# Side-chain replacements in an antibody against ribonuclease P protein

The target is the ribonuclease P protein component from Planctomycetota.

Target sequence: MSDPAPDNLRFPKEARLRAKSDFDLVFSDKRTAADHRLVVHGRPHAGAARLGLVVSRKVGGAVTRNRWKRLLREAFRLERHGLPALDLVCIPRPKARPDLAELRRSLRELSARIARQWDPTA

Starting antibody Fv, numbered sequentially along each chain: VH: QVQLVQSGAEVKKPGASVKVSCKASGYTFTLYPMHWVRQAPGQGLEWMGYIFPLEDDTKYNEKFRGKATMTSDTSASTAYMELSSLRSDDTAVYYCARVTITRRVAQYWGQGTTVTVSS VL: DIVMTQSPSTLSASVGDRVTITCKASQDIEIYLAWYQQKPGKAPKLLISDATTLQSGVPSRFSGSGSGTEFTLTISSLQPDDFATYFCQQYYSEPTTFGQGTKLEIK

Modelled complex:
Amino acid sequence: MSDPAPDNLRFPKEARLRAKSDFDLVFSDKRTAADHRLVVHGRPHAGAARLGLVVSRKVGGAVTRNRWKRLLREAFRLERHGLPALDLVCIPRPKARPDLAELRRSLRELSARIARQWDPTA
Amino acid sequence: QVQLVQSGAEVKKPGASVKVSCKASGYTFTLYPMHWVRQAPGQGLEWMGYIFPLEDDTKYNEKFRGKATMTSDTSASTAYMELSSLRSDDTAVYYCARVTITRRVAQYWGQGTTVTVSS
Amino acid sequence: DIVMTQSPSTLSASVGDRVTITCKASQDIEIYLAWYQQKPGKAPKLLISDATTLQSGVPSRFSGSGSGTEFTLTISSLQPDDFATYFCQQYYSEPTTFGQGTKLEIK
């Protein structure tokens, strides 16, 4: 088997936003962007991006919510090296249908929209 | 405009310590991480770590863990990096830098602080 | 750690020349590479991010190309102000790492 480069595509534990205080900091900054799939909150983080998820019961039952979490984590894993230096909290919208390719695009575009607030163009 | 102004050159003996300062202006100091980069004479650049004043959070390149200590004073908009137990191979120019949020590249740099350690 | 290897180490050229500097990564870093210019006694200056994106205020004679493991900085018509040392940086994974530099000297 050709050895893939699993470490560069893995979703490491340090890339997960887990502490309640970290979520509270992201929400307190009030920096958001949204499309028809996601609402994303973002706050500067000095290192590589980190991901937090808030998946409401409004999106469905436990199976549906776990599917959302899995797809968002996979999208993040595939995109993370190119994401801005942000702590990101992703919140699926109730009427959205999860699709990996579209979530990857949403994650890239929404995070970039948030990040531009700190890197003004000259 | 963003400016990063560092403390002046230092000459130290082995075993001493040195604390380099980086005073920031032209932006909200607490909202952006401050990175430190080392350049030994005639050599390339090495990332040493960062401090994020808003979160009071630091991360060190493993190579410099135990050698460097990064702190900040938010009331003075100043970041500090202290080097302990200096050796001759710590002789270098030390830069502070603010990296971009969008791409994690160093857009703003201090003028550099030369630390010379001679035995 | 991702090792960034630049070539050549030193390059002699004349005003008006087209020059290229190469940076090779020890693993695939996609496009997450920057180029810096550094003059003696000065801090580095960011020229290019994401392999090809020219920073504001950087002359258009500078360009970047490449992806994956091999990247090139090109100066299309060398000016006196361009004699400096050039570094690449990968920011694909932590820790971010730099190339050893390419010194561009006047011939």

All structures and outcomes here are computed rather than measured, with each effect coming from a comparison of predicted interfaces.

## Heavy D57→V + light S93→D

The first mutant, heavy D57→V + light S93→D, is predicted to improve binding. Light S93 only grazes target H81, whereas the aspartate rests against it. Heavy position 57 has no lasting contact with either side chain, but nearby heavy E55 gains hydrogen bonds to target H45 and the A46 backbone. Either replacement could be responsible, and the pair becomes the parent, the design on which further mutants are built.

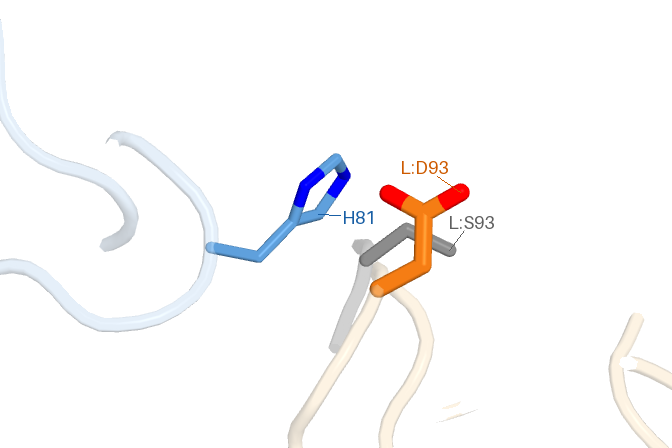
Light S93→D beside target H81, with the old side chain gray, the new one orange and target residues blue. Each close-up shows one of several predicted models, with close polar atoms joined by dashes; a bond that most other predictions lack is treated as absent in the text.

## Heavy Y32→L + heavy P33→L

With heavy Y32→L + heavy P33→L, computed binding is about unchanged. Heavy Y32 lies against target W118 and hydrogen-bonds to its backbone, while leucine, lacking a hydroxyl, meets target D119 instead. Heavy L33 touches target A46 as the proline does. Gains and losses may cancel, and the parent stays.

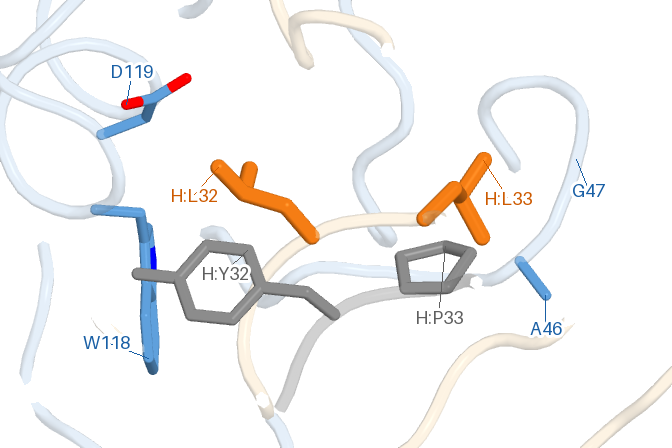
Heavy Y32→L + heavy P33→L with target A46, G47, W118 and D119.

## Heavy E55→V + heavy R103→T

Heavy E55→V + heavy R103→T is expected to reduce affinity. Valine cannot keep the glutamate's salt bridge to target R50 or its hydrogen bonds to H45 and A46, and merely brushes target L25. Threonine loses the arginine's hydrogen bond to the target G82 backbone. Either loss of a long polar side chain could explain the result, and neither replacement is kept.

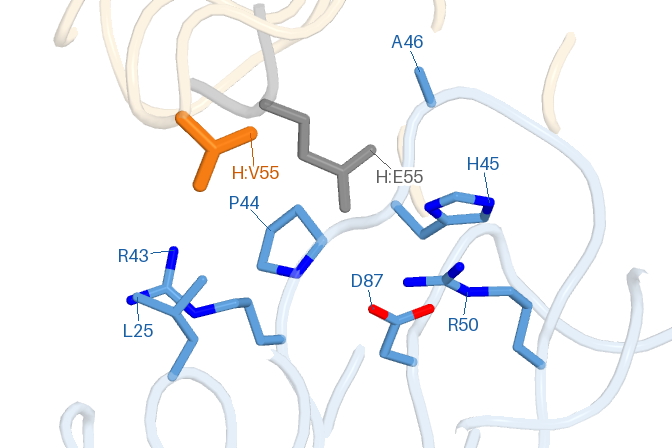
Heavy E55→V among target L25, R43, H45, A46, R50 and D87.

## Heavy Y32→R + heavy R104→Y

The mutant heavy Y32→R + heavy R104→Y comes out behind in the prediction. Heavy R32 forms a salt bridge with target D119, but heavy Y104 offers nothing in place of the arginine's hydrogen bonds to the backbone of target H81 and L83. The antibody shifts, and heavy I101 leaves target L86 and W118. These losses probably outweigh the new charge pair. The parent is retained.

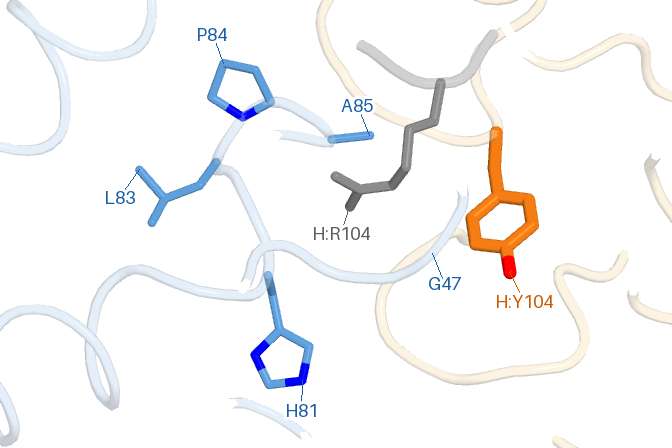
Heavy R104→Y near target H81, L83, P84 and A85.

## Heavy Y32→H

Computed binding goes up with heavy Y32→H. The smaller ring trades target W118 for contact with D119. Elsewhere, heavy L54 reaches target P44 and light D93 hydrogen-bonds to target H81, although heavy I101 and T102 lose some contacts. Leucine and arginine also reach D119, but their accompanying replacements prevent a clean comparison. A compact polar ring plausibly suits this acidic neighbor, and heavy H32 joins the parent.

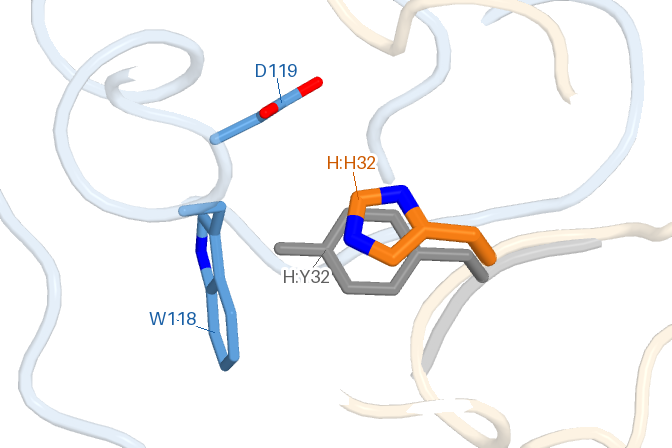
Heavy Y32→H beside target W118 and D119.

## Heavy L31→I + light Y91→H

Heavy L31→I + light Y91→H is expected to enhance affinity, and both replacements are carried forward. Their own contacts do not explain why: heavy position 31 still leans on target W118, and light position 91 still skims target H81. The effect may be indirect, since light Y92 takes over from light D93 in hydrogen-bonding to that histidine.

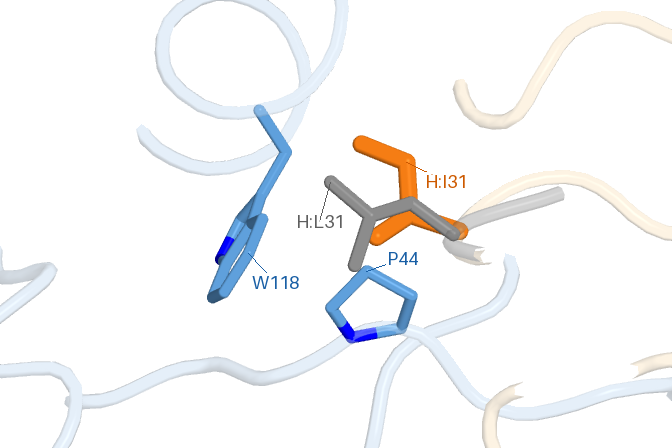
Heavy L31→I with target P44 and W118.

## Heavy F52→Q + heavy R98→P

The mutant heavy F52→Q + heavy R98→P is predicted to bind more tightly and becomes the parent. Phenylalanine covers target P44, H45 and A46, of which glutamine keeps only A46. Proline gives up the arginine's salt bridge to target D119 and hydrogen bond to T121. However, the antibody repositions, letting heavy T28 hydrogen-bond to target D119 and heavy I31 meet target P44 and D119. The new placement may repay the local losses.

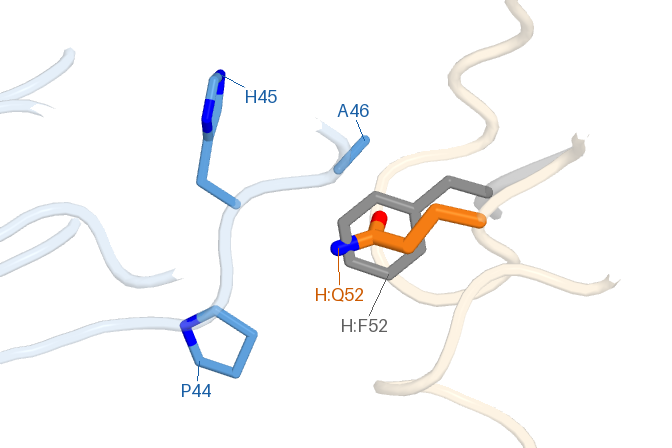
Heavy F52→Q alongside target P44, H45 and A46.

## Heavy P33→G + light Y92→T

Computed binding goes down with heavy P33→G + light Y92→T, so the parent stands. Glycine loses the proline's contact with target A46 and may loosen its loop. Light T92 stays against target H81 and adds a hydrogen bond through its backbone, but offers less surface than tyrosine. Heavy E55 also comes close to target D87, a potentially repulsive pairing. The cost cannot be assigned to either replacement alone.

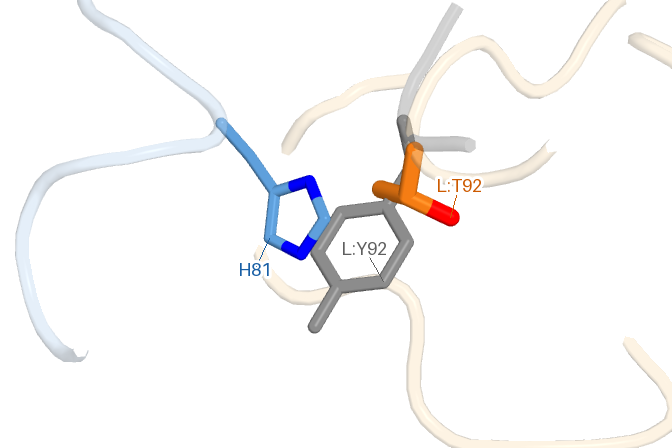
Light Y92→T next to target H81.

## Heavy Q52→L

Heavy Q52→L is predicted to impair binding and is dropped. Leucine touches target H45 as well as A46, and heavy L54 regains target R43, but the hydrogen bond from heavy T28 to target D119 disappears. Added nonpolar contact apparently does not compensate, and a polar amide may better suit the exposed backbone of this target loop.

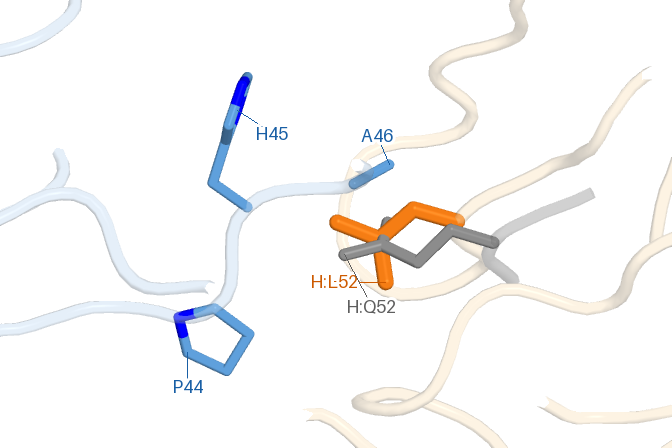
Heavy Q52→L beside target P44, H45 and A46.

## Heavy P33→A + heavy Y50→K

Heavy P33→A + heavy Y50→K comes out ahead in the prediction. Both old side chains sit against target A46, with the tyrosine hydrogen-bonded to its backbone. Lysine bonds to the backbone of both A46 and G47 and lies along G47, which alanine only just reaches. A flexible amine suits backbone carbonyls, and the small alanine may leave it room. The pair enters the parent.

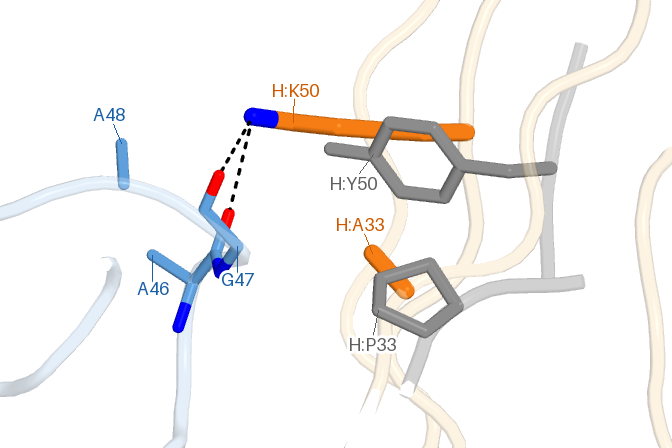
Heavy P33→A + heavy Y50→K with target A46, G47 and A48.

## Heavy V57→T

Heavy V57→T is expected to reduce affinity greatly. In this parent, valine rests on target H45 and A46. Threonine, similar in shape, keeps H45 and hydrogen-bonds to the A46 backbone, while heavy K50 loses its own bond there. The hydroxyl may compete with lysine for the same partner. Heavy E55 and I101 also lose contacts, and valine stays.

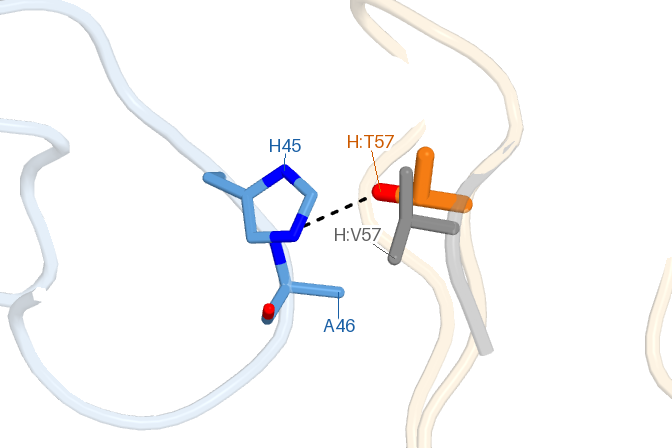
Heavy V57→T near target H45 and A46.

## Heavy Q52→L + heavy R104→G

The mutant heavy Q52→L + heavy R104→G is predicted to bind far more weakly and is discarded. Glycine removes the arginine's hydrogen bonds to the backbone of target R80 and H81. Leucine spreads over target P44 to A46, while heavy K50 loses target G47 and heavy E55 loses its salt bridge to target R43. Leucine alone is unfavorable in an earlier parent, so the larger drop suggests an added cost from removing arginine.

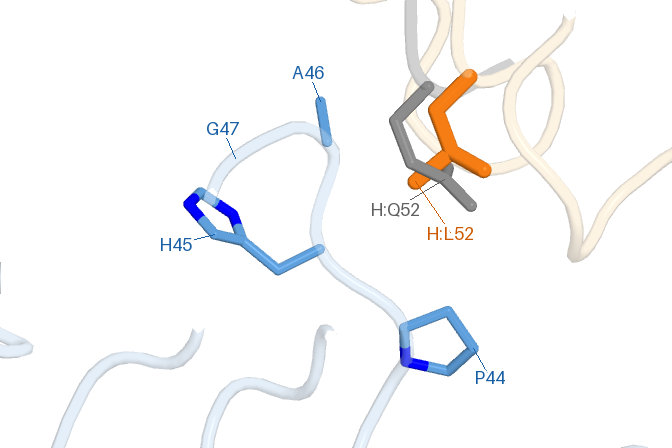
Heavy Q52→L along target P44, H45, A46 and G47.

## Heavy A33→R

With heavy A33→R, computed binding goes down sharply. Unlike alanine, arginine reaches target A46 and hydrogen-bonds to its backbone, but heavy K50 loses target G47 and heavy Q52 loses target H45. A long cation probably crowds or repels the lysine, which is absent when leucine appears tolerated here. The parent keeps alanine.

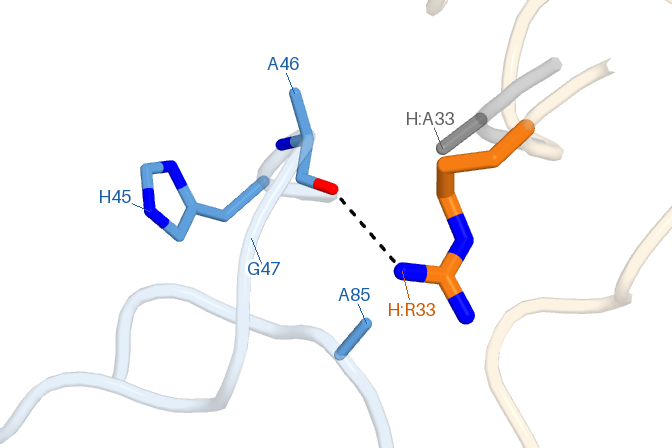
Heavy A33→R among target H45, A46, G47 and A85.

## Heavy E55→D

Heavy E55→D is predicted to impair binding severely, and glutamate remains. Aspartate hydrogen-bonds to target H45 but lacks the glutamate's salt bridge to R43 and its close fit against L25 and H45. Heavy K59 also loses a salt bridge to target E14, and heavy K50 its bond to target G47. Since the charge is unchanged, the shorter reach is the likely cause.

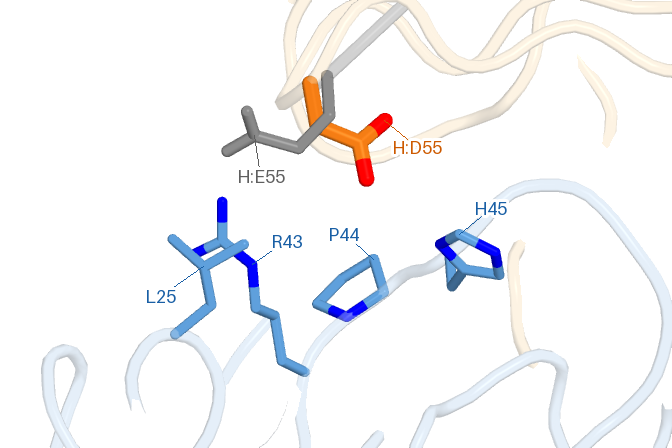
Heavy E55→D with target L25, R43, P44 and H45.

## The final design

The best design is predicted to bind far more tightly than the start, with a confidently modelled interface. It carries heavy L31→I + Y32→H + P33→A + Y50→K + F52→Q + D57→V + R98→P and light Y91→H + S93→D.

Final sequence: VH: QVQLVQSGAEVKKPGASVKVSCKASGYTFTIHAMHWVRQAPGQGLEWMGKIQPLEDVTKYNEKFRGKATMTSDTSASTAYMELSSLRSDDTAVYYCAPVTITRRVAQYWGQGTTVTVSS VL: DIVMTQSPSTLSASVGDRVTITCKASQDIEIYLAWYQQKPGKAPKLLISDATTLQSGVPSRFSGSGSGTEFTLTISSLQPDDFATYFCQQHYDEPTTFGQGTKLEIK

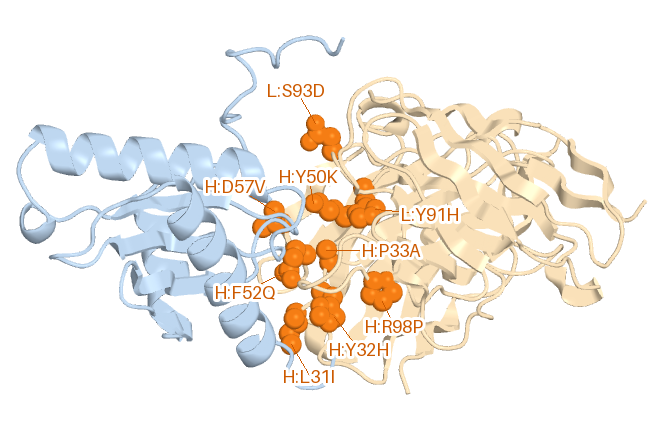
The final complex, with the target pale blue, the antibody pale orange and side chains that differ from the start as orange spheres.

## What this target wants from a binder

Along target R43 to G47, the predictions favor glutamate at heavy 55 to reach R43, nonpolar valine at heavy 57, and glutamine over leucine at heavy 52. They also favor lysine at heavy 50 to bond with the backbone, paired with a small alanine at heavy 33. Heavy L54 adds nonpolar contact, and heavy K59 pairs with target E14.

Around target R80 to G82, the modelled interface uses heavy R104 as a long hydrogen-bond donor, light Y32 and Y92 as aromatic surfaces, and light D93 as an acidic partner for R80. Heavy I101 pairs its backbone with target A85 and sets a hydrophobic side chain against A115 and W118, while histidine is favored at heavy 32, beside target D119.

The predictions argue against shortening heavy E55, adding a hydroxyl at heavy 57, placing arginine at heavy 33 and, from paired replacements only, removing heavy R104. A new hydrogen bond can accompany much weaker computed binding when neighboring residues lose theirs.